The target is the bacterial ribosomal protein uS17, part of the small ribosomal subunit. The site spans a face of its β-strands and the neighbouring loops, and the binder is an antibody Fv.

Target sequence: MAEPNPPHSQIPPPVPAAYTRGSRKTRTGEVISSSMNKTIVVRTVTRVPHPKFGKIVSQMKKFYVHDEANKAKTGDTVRIMETRPLSKLKRWRLVEIIQK

Starting binder: VH: DVQLQESGPSLVKPSQTLSLTCSVTGDSISSGYWSWIRKFPGNRLEYMGYVLSEDGTFYNPSLKSRISITRDTSKNQYYLDLNSVTTEDTATYYCANFNLYYWGQGTLVTVSA VL: DIVLTQSPATLSVTPGNSVSLSCRASQSVEDSLHWYQQKSHESPRLLIKYAKIRESGIPSRFRGRGRGTRFRLSINSVETEDFGMYFCQQSADERATFGGGTKLEIK

HC and LC mark the binder's heavy and light chains, each numbered sequentially, and unprefixed residues belong to the target. All structures and binding outcomes here are computed predictions, not measurements. Each candidate is compared with the baseline, the best design so far.

## HC 57 and LC 92

What happens to binding with HC T57→Y and LC A92→L? Predicted binding increases.

HC 57, in CDR-H2, keeps its backbone hydrogen bond to R21, and LC 92, in CDR-L3, keeps its backbone bonds to T26. Neither larger side chain adds a contact, so the gain is unexplained and cannot be assigned to either. Both enter the baseline.

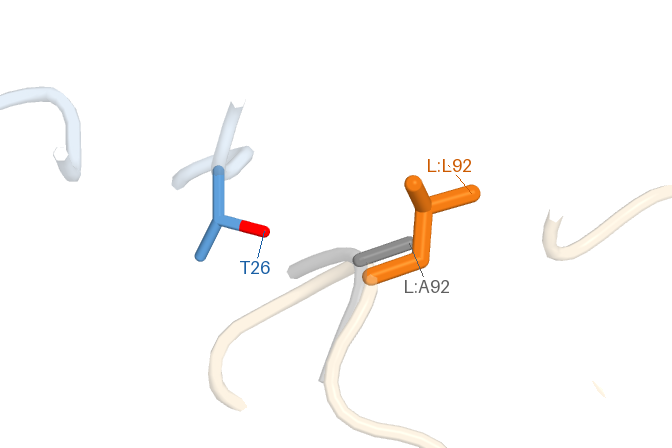
LC A92→L beside T26, with the old side chain gray, the new one orange and the target blue. Each close-up shows one of several predicted models, with close polar atoms joined by dashes; the description keeps to bonds found in a majority of the models.

## HC 33, LC 50 and LC 92

Does the variant with HC Y33→H, LC Y50→P and LC L92→I weaken or strengthen the association? It greatly weakens it, in the prediction.

In the baseline, HC Y33 rests against M81, R93 and V95, while LC Y50 hydrogen-bonds to R79 and E96 and touches I98. The variant cannot be placed reliably on the target, so its contacts are unknown. Proline may distort CDR-L2, but no substitution can be singled out. The baseline stays.

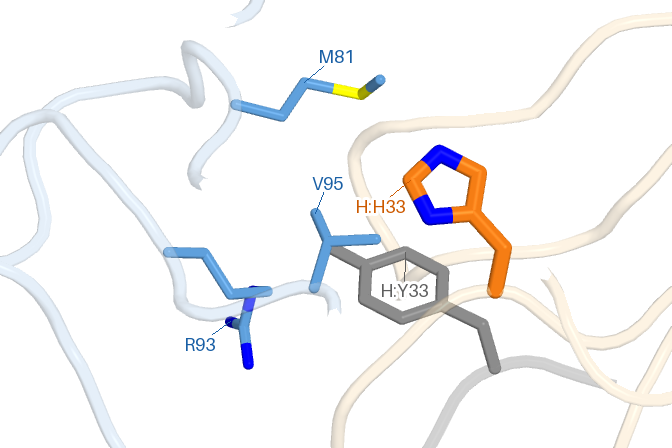
HC Y33→H with M81, R93 and V95.

## HC 56

What is the best estimate for HC G56→D: stronger, weaker or preserved binding? Stronger, by this estimate.

The CDR-H2 glycine has no stable contact, whereas aspartate forms a salt bridge with R24. Placing a negative charge by this arginine probably accounts for the gain. The substitution joins the baseline.

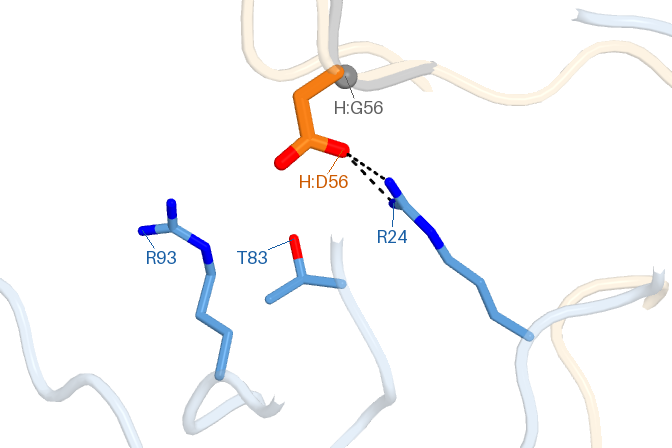
HC G56→D with R24, T83 and R93.

## LC 93

Is LC D93→T a favourable change for binding? It is predicted to be neutral.

The CDR-L3 aspartate leans on K25, while threonine only grazes S23, R24 and T26. Framework LC K49 gains a hydrogen bond to the I98 backbone. The negative charge at LC 93 seems dispensable, and the baseline is unchanged.

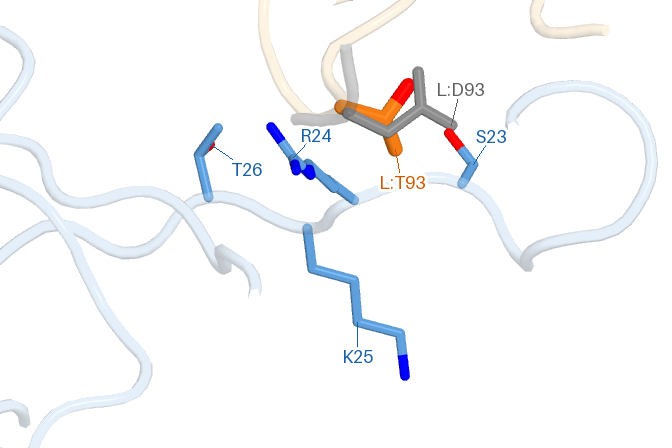
LC D93→T with S23, R24, K25 and T26.

## HC 30, HC 98 and LC 92

Do HC S30→F, HC F98→W and LC L92→D improve or worsen binding? Neither; the set looks neutral in the model.

HC F30 reaches E68, where serine had no stable contact. HC W98, in CDR-H3, covers M81 and V95 as phenylalanine did. LC D92 keeps the T26 backbone bonds and adds a salt bridge to K25. Framework contacts with P4, N5 and P7 disappear, perhaps offsetting the additions. Nothing is carried forward.

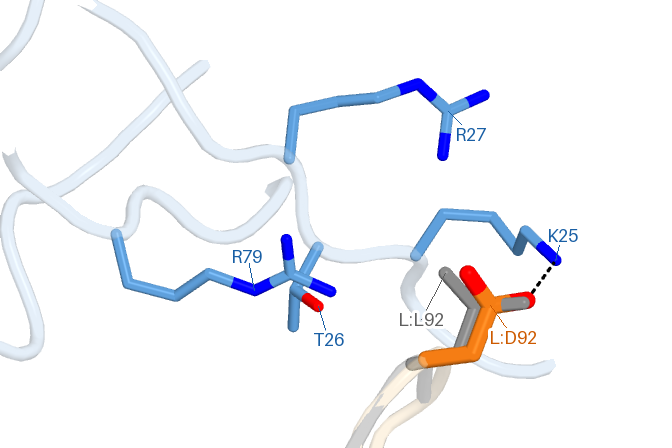
LC L92→D with K25, T26, R27 and R79.

## HC 55, LC 92 and LC 95

True or false: HC D55→S, LC L92→N and LC R95→Q together strengthen binding. False; predicted binding is essentially unchanged.

HC 55 only brushes R84 with either side chain. LC N92 retains one backbone bond to T26, and LC Q95 hydrogen-bonds to S23 just as arginine did. These contacts apparently need neither of the original charges. The baseline stands.

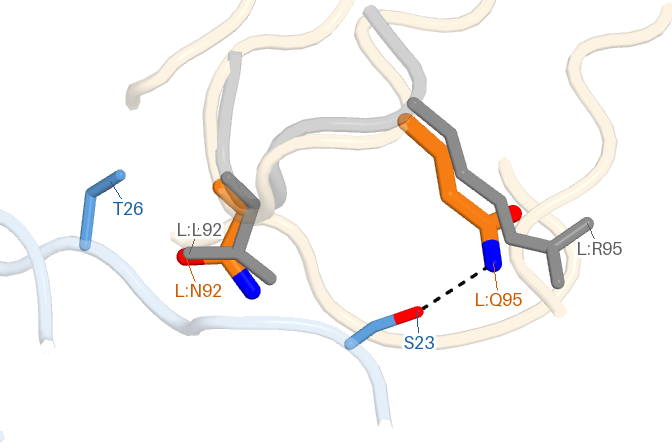
LC L92→N and LC R95→Q with S23 and T26.

## HC 30

What happens to binding if HC S30→F comes alone? Predicted binding stays put.

This CDR-H1 position again goes from no stable contact to lying against E68. An aromatic ring may have little to gain from a charged loop residue. The substitution is not adopted here.

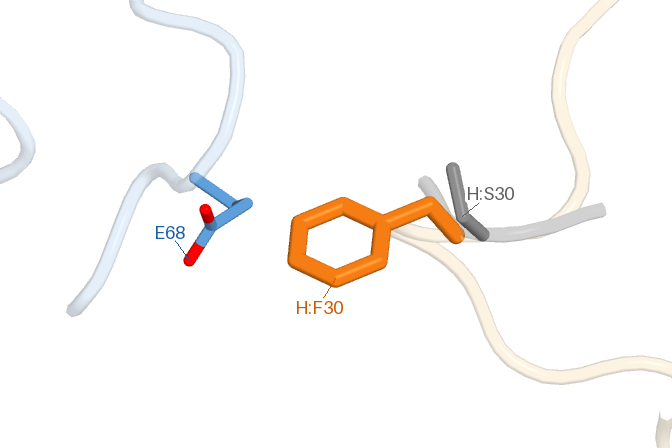
HC S30→F beside E68.

## HC 33, LC 50 and LC 93

Does the variant with HC Y33→L, LC Y50→N and LC D93→R weaken or strengthen the association? It is expected to do neither.

HC L33 only skims M81, R93 and V95. LC N50 keeps the R79 hydrogen bond and the I98 contact but loses E96, and LC R93 leans on K25 as aspartate did. New interactions elsewhere, including a salt bridge from HC D27 to K71, may compensate. Both tyrosines can be replaced in this setting, though the baseline keeps them.

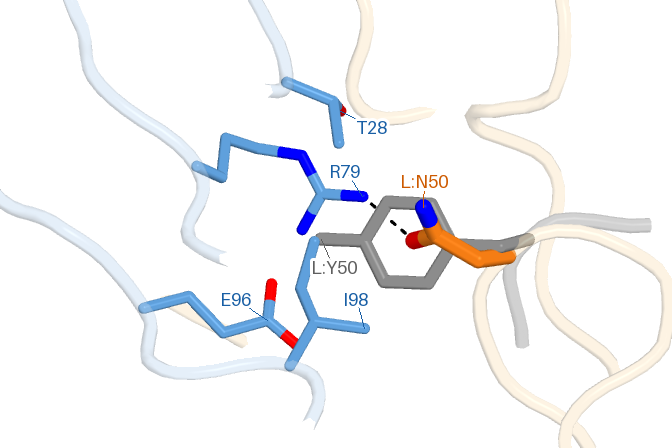
LC Y50→N with T28, R79, E96 and I98.

## HC 33, HC 52 and LC 95

Would HC Y33→F, HC L52→Y and LC R95→P strengthen, weaken or preserve binding? They weaken it sharply, by this estimate.

HC F33 holds M81 and R93 but loses V95. HC Y52 scarcely reaches R93, which leucine sat against, and LC P95 gives up the S23 hydrogen bond. Since leucine at HC 33 was tolerated, the bulkier HC 52 or a proline constraining CDR-L3 is a likelier cause, though neither is isolated. All three are dropped.

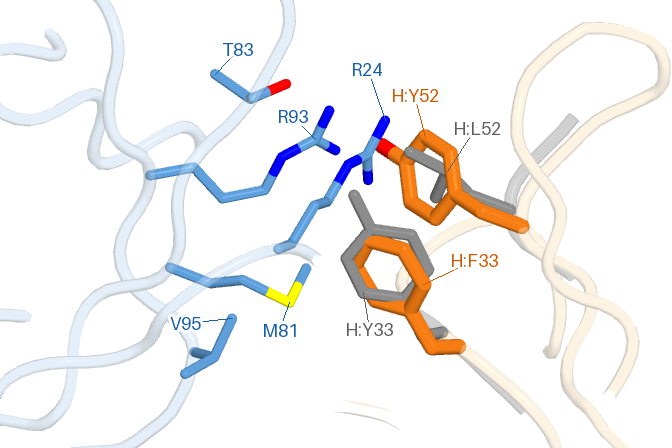
HC Y33→F and HC L52→Y with R24, M81, T83, R93 and V95.

## HC 30, LC 91 and LC 93

Is combining HC S30→F, LC S91→R and LC D93→T favourable for binding? Yes, the prediction is favourable.

HC F30 meets E68, LC T93 gives up the K25 contact, and LC R91 keeps serine's backbone bond to T26. Elsewhere, HC D27 pairs with K71 and LC K49 bonds to the I98 backbone. The HC 30 and LC 93 substitutions were each neutral alone, which points to the arginine or to the combination. The arginine adds no contact, so the mechanism is unclear. All three enter the baseline.

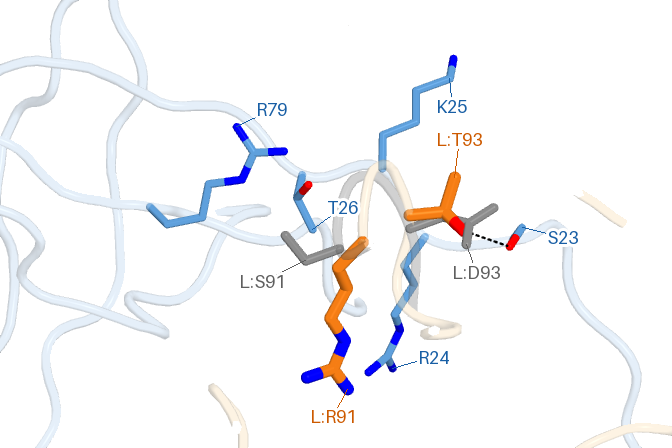
LC D93→T and LC S91→R with S23, R24, K25, T26 and R79.

## HC 101, LC 49 and LC 94

Do HC Y101→K, LC K49→F and LC E94→Q improve or worsen binding? They worsen predicted binding considerably.

HC Y101, in CDR-H3, lies against E96 and hydrogen-bonds to it; lysine makes no lasting contact despite its complementary charge. LC F49 cannot form the bond to I98. LC Q94 still hydrogen-bonds to the R21–R24 loop but lacks glutamate's salt bridge to R21. Any of these losses could contribute, and the baseline remains.

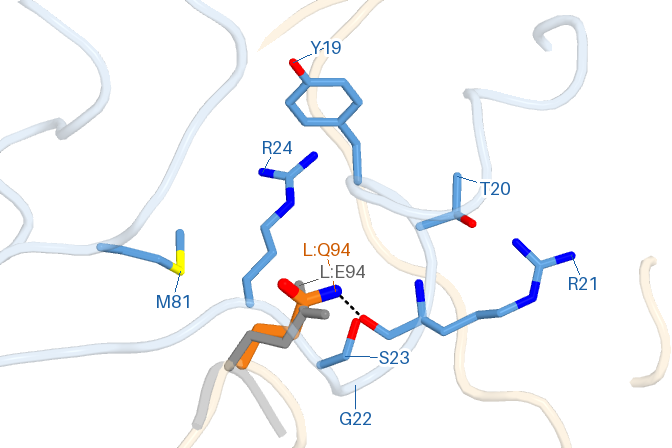
LC E94→Q with the target stretch from Y19 to R24, and M81.

## HC 50 and LC 94

True or false: HC Y50→Q with LC E94→Y strengthens binding. False; modelled binding gets much weaker.

HC Y50, in CDR-H2, hydrogen-bonds to R24 and rests on M81, and glutamine does neither. LC Y94 lies against G22, R24 and M81 but gives up the R21 salt bridge. The added packing apparently cannot replace the lost interactions. Neither substitution is kept.

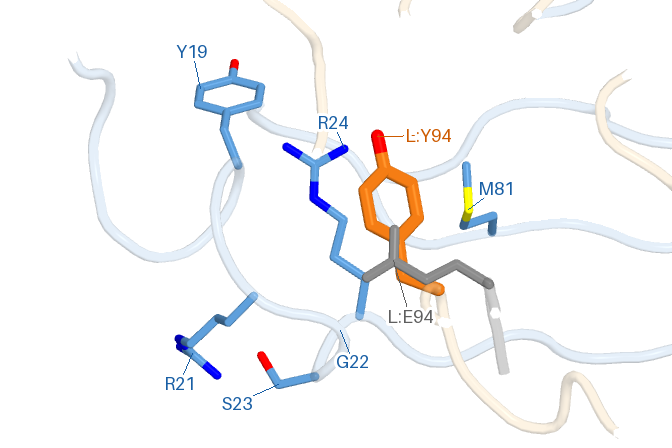
LC E94→Y with Y19, R21, G22, S23, R24 and M81.

## HC 98 and LC 49

What happens to binding with HC F98→W and LC K49→I? Predicted binding decreases steeply.

Tryptophan still covers M81 and V95, while isoleucine loses lysine's hydrogen bond to I98 and only grazes E96 and I98. HC W98 appeared earlier in a neutral candidate, so LC 49 is the likelier cause, although the baseline has changed since. The pair is set aside.

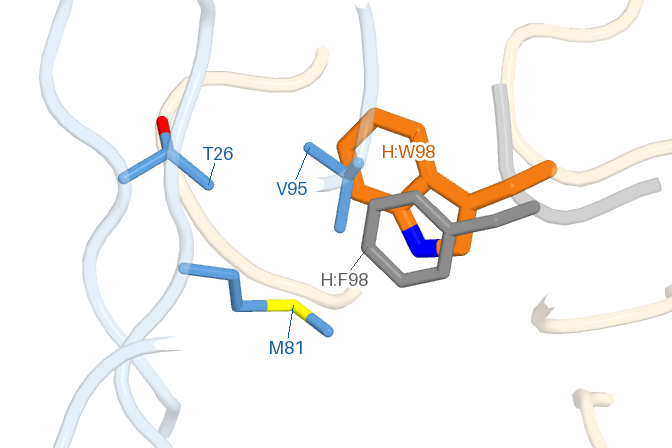
HC F98→W with T26, M81 and V95.

## HC 50

Does the HC Y50→R variant weaken or strengthen the association? It weakens it greatly, according to the model.

Tyrosine's contacts with R24 and M81 give way to a positive charge close to R24. The R21 bonds from HC Y57 and LC E94 also vanish, and a new salt bridge from LC R91 to E96 does not make up the difference. Repulsion probably adds to the loss of the ring and hydroxyl, which glutamine also lacked. The baseline keeps tyrosine.

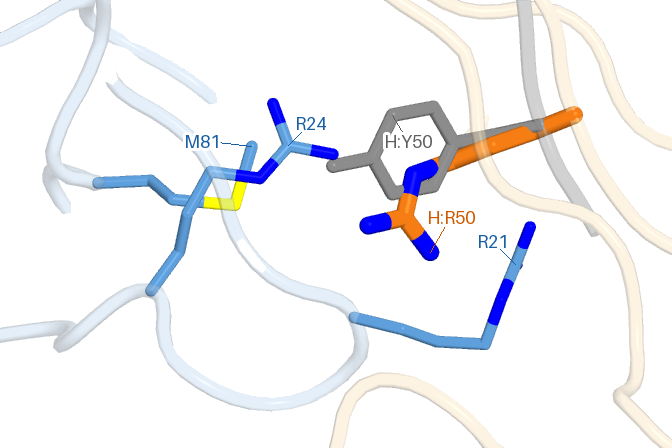
HC Y50→R with R21, R24 and M81.

## HC 30 and LC 94

What is the best estimate for HC F30→L with LC E94→L: stronger, weaker or preserved binding? Much weaker, by this estimate.

HC L30 loses E68, and the HC D27 salt bridge to K71 goes too. LC L94 makes backbone bonds to G22 and R24 and touches M81, but cannot pair with R21. Every candidate replacing LC E94 fares much worse, suggesting that its charge matters, though each carries other substitutions. The baseline holds.

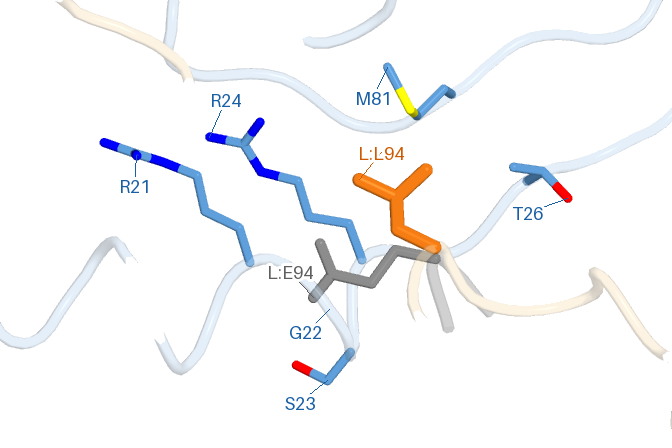
LC E94→L with R21, G22, S23, R24, T26 and M81.

## What the target wants

The best design carries HC S30→F, G56→D and T57→Y with LC S91→R, A92→L and D93→T. It is predicted to bind far better than the starting design, with a confidently modelled interface.

Final binder: VH: DVQLQESGPSLVKPSQTLSLTCSVTGDSIFSGYWSWIRKFPGNRLEYMGYVLSEDDYFYNPSLKSRISITRDTSKNQYYLDLNSVTTEDTATYYCANFNLYYWGQGTLVTVSA VL: DIVLTQSPATLSVTPGNSVSLSCRASQSVEDSLHWYQQKSHESPRLLIKYAKIRESGIPSRFRGRGRGTRFRLSINSVETEDFGMYFCQQRLTERATFGGGTKLEIK

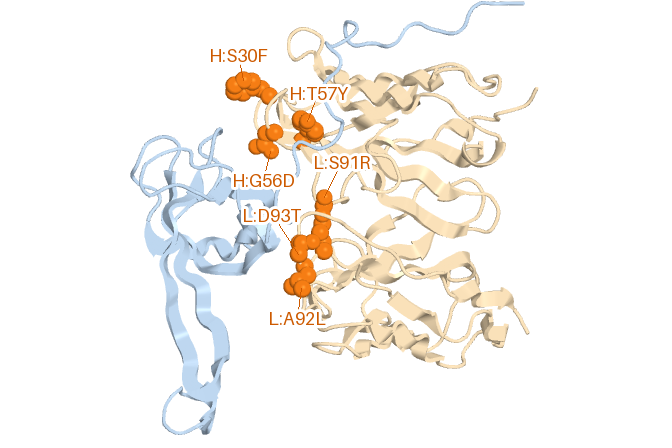
The final complex, with the target pale blue, the binder pale orange and side chains that differ from the start as orange spheres.

The predictions favour acidic side chains facing the target's arginine-rich loop: aspartate at HC 56 for R24 and, less directly shown, glutamate at LC 94 for R21. They favour tyrosine at HC 50, which both hydrogen-bonds to R24 and covers M81.

On the strands, HC Y33, HC L52 and HC F98 supply nonpolar packing across M81, R93 and V95. HC Y101 and LC Y50 hydrogen-bond to E96, and LC K49 to the I98 backbone. LC 91 and LC 92 hold T26 through their backbones, with arginine at LC 91 favoured in combination. LC 92 and LC 93 accept varied side chains.

The predictions argue most clearly against a positive charge at HC 50. With less certainty, because the substitutions come in groups, they also disfavour uncharged residues at LC 94, hydrophobic ones at LC 49, lysine at HC 101, tyrosine at HC 52 and proline at LC 50 or LC 95.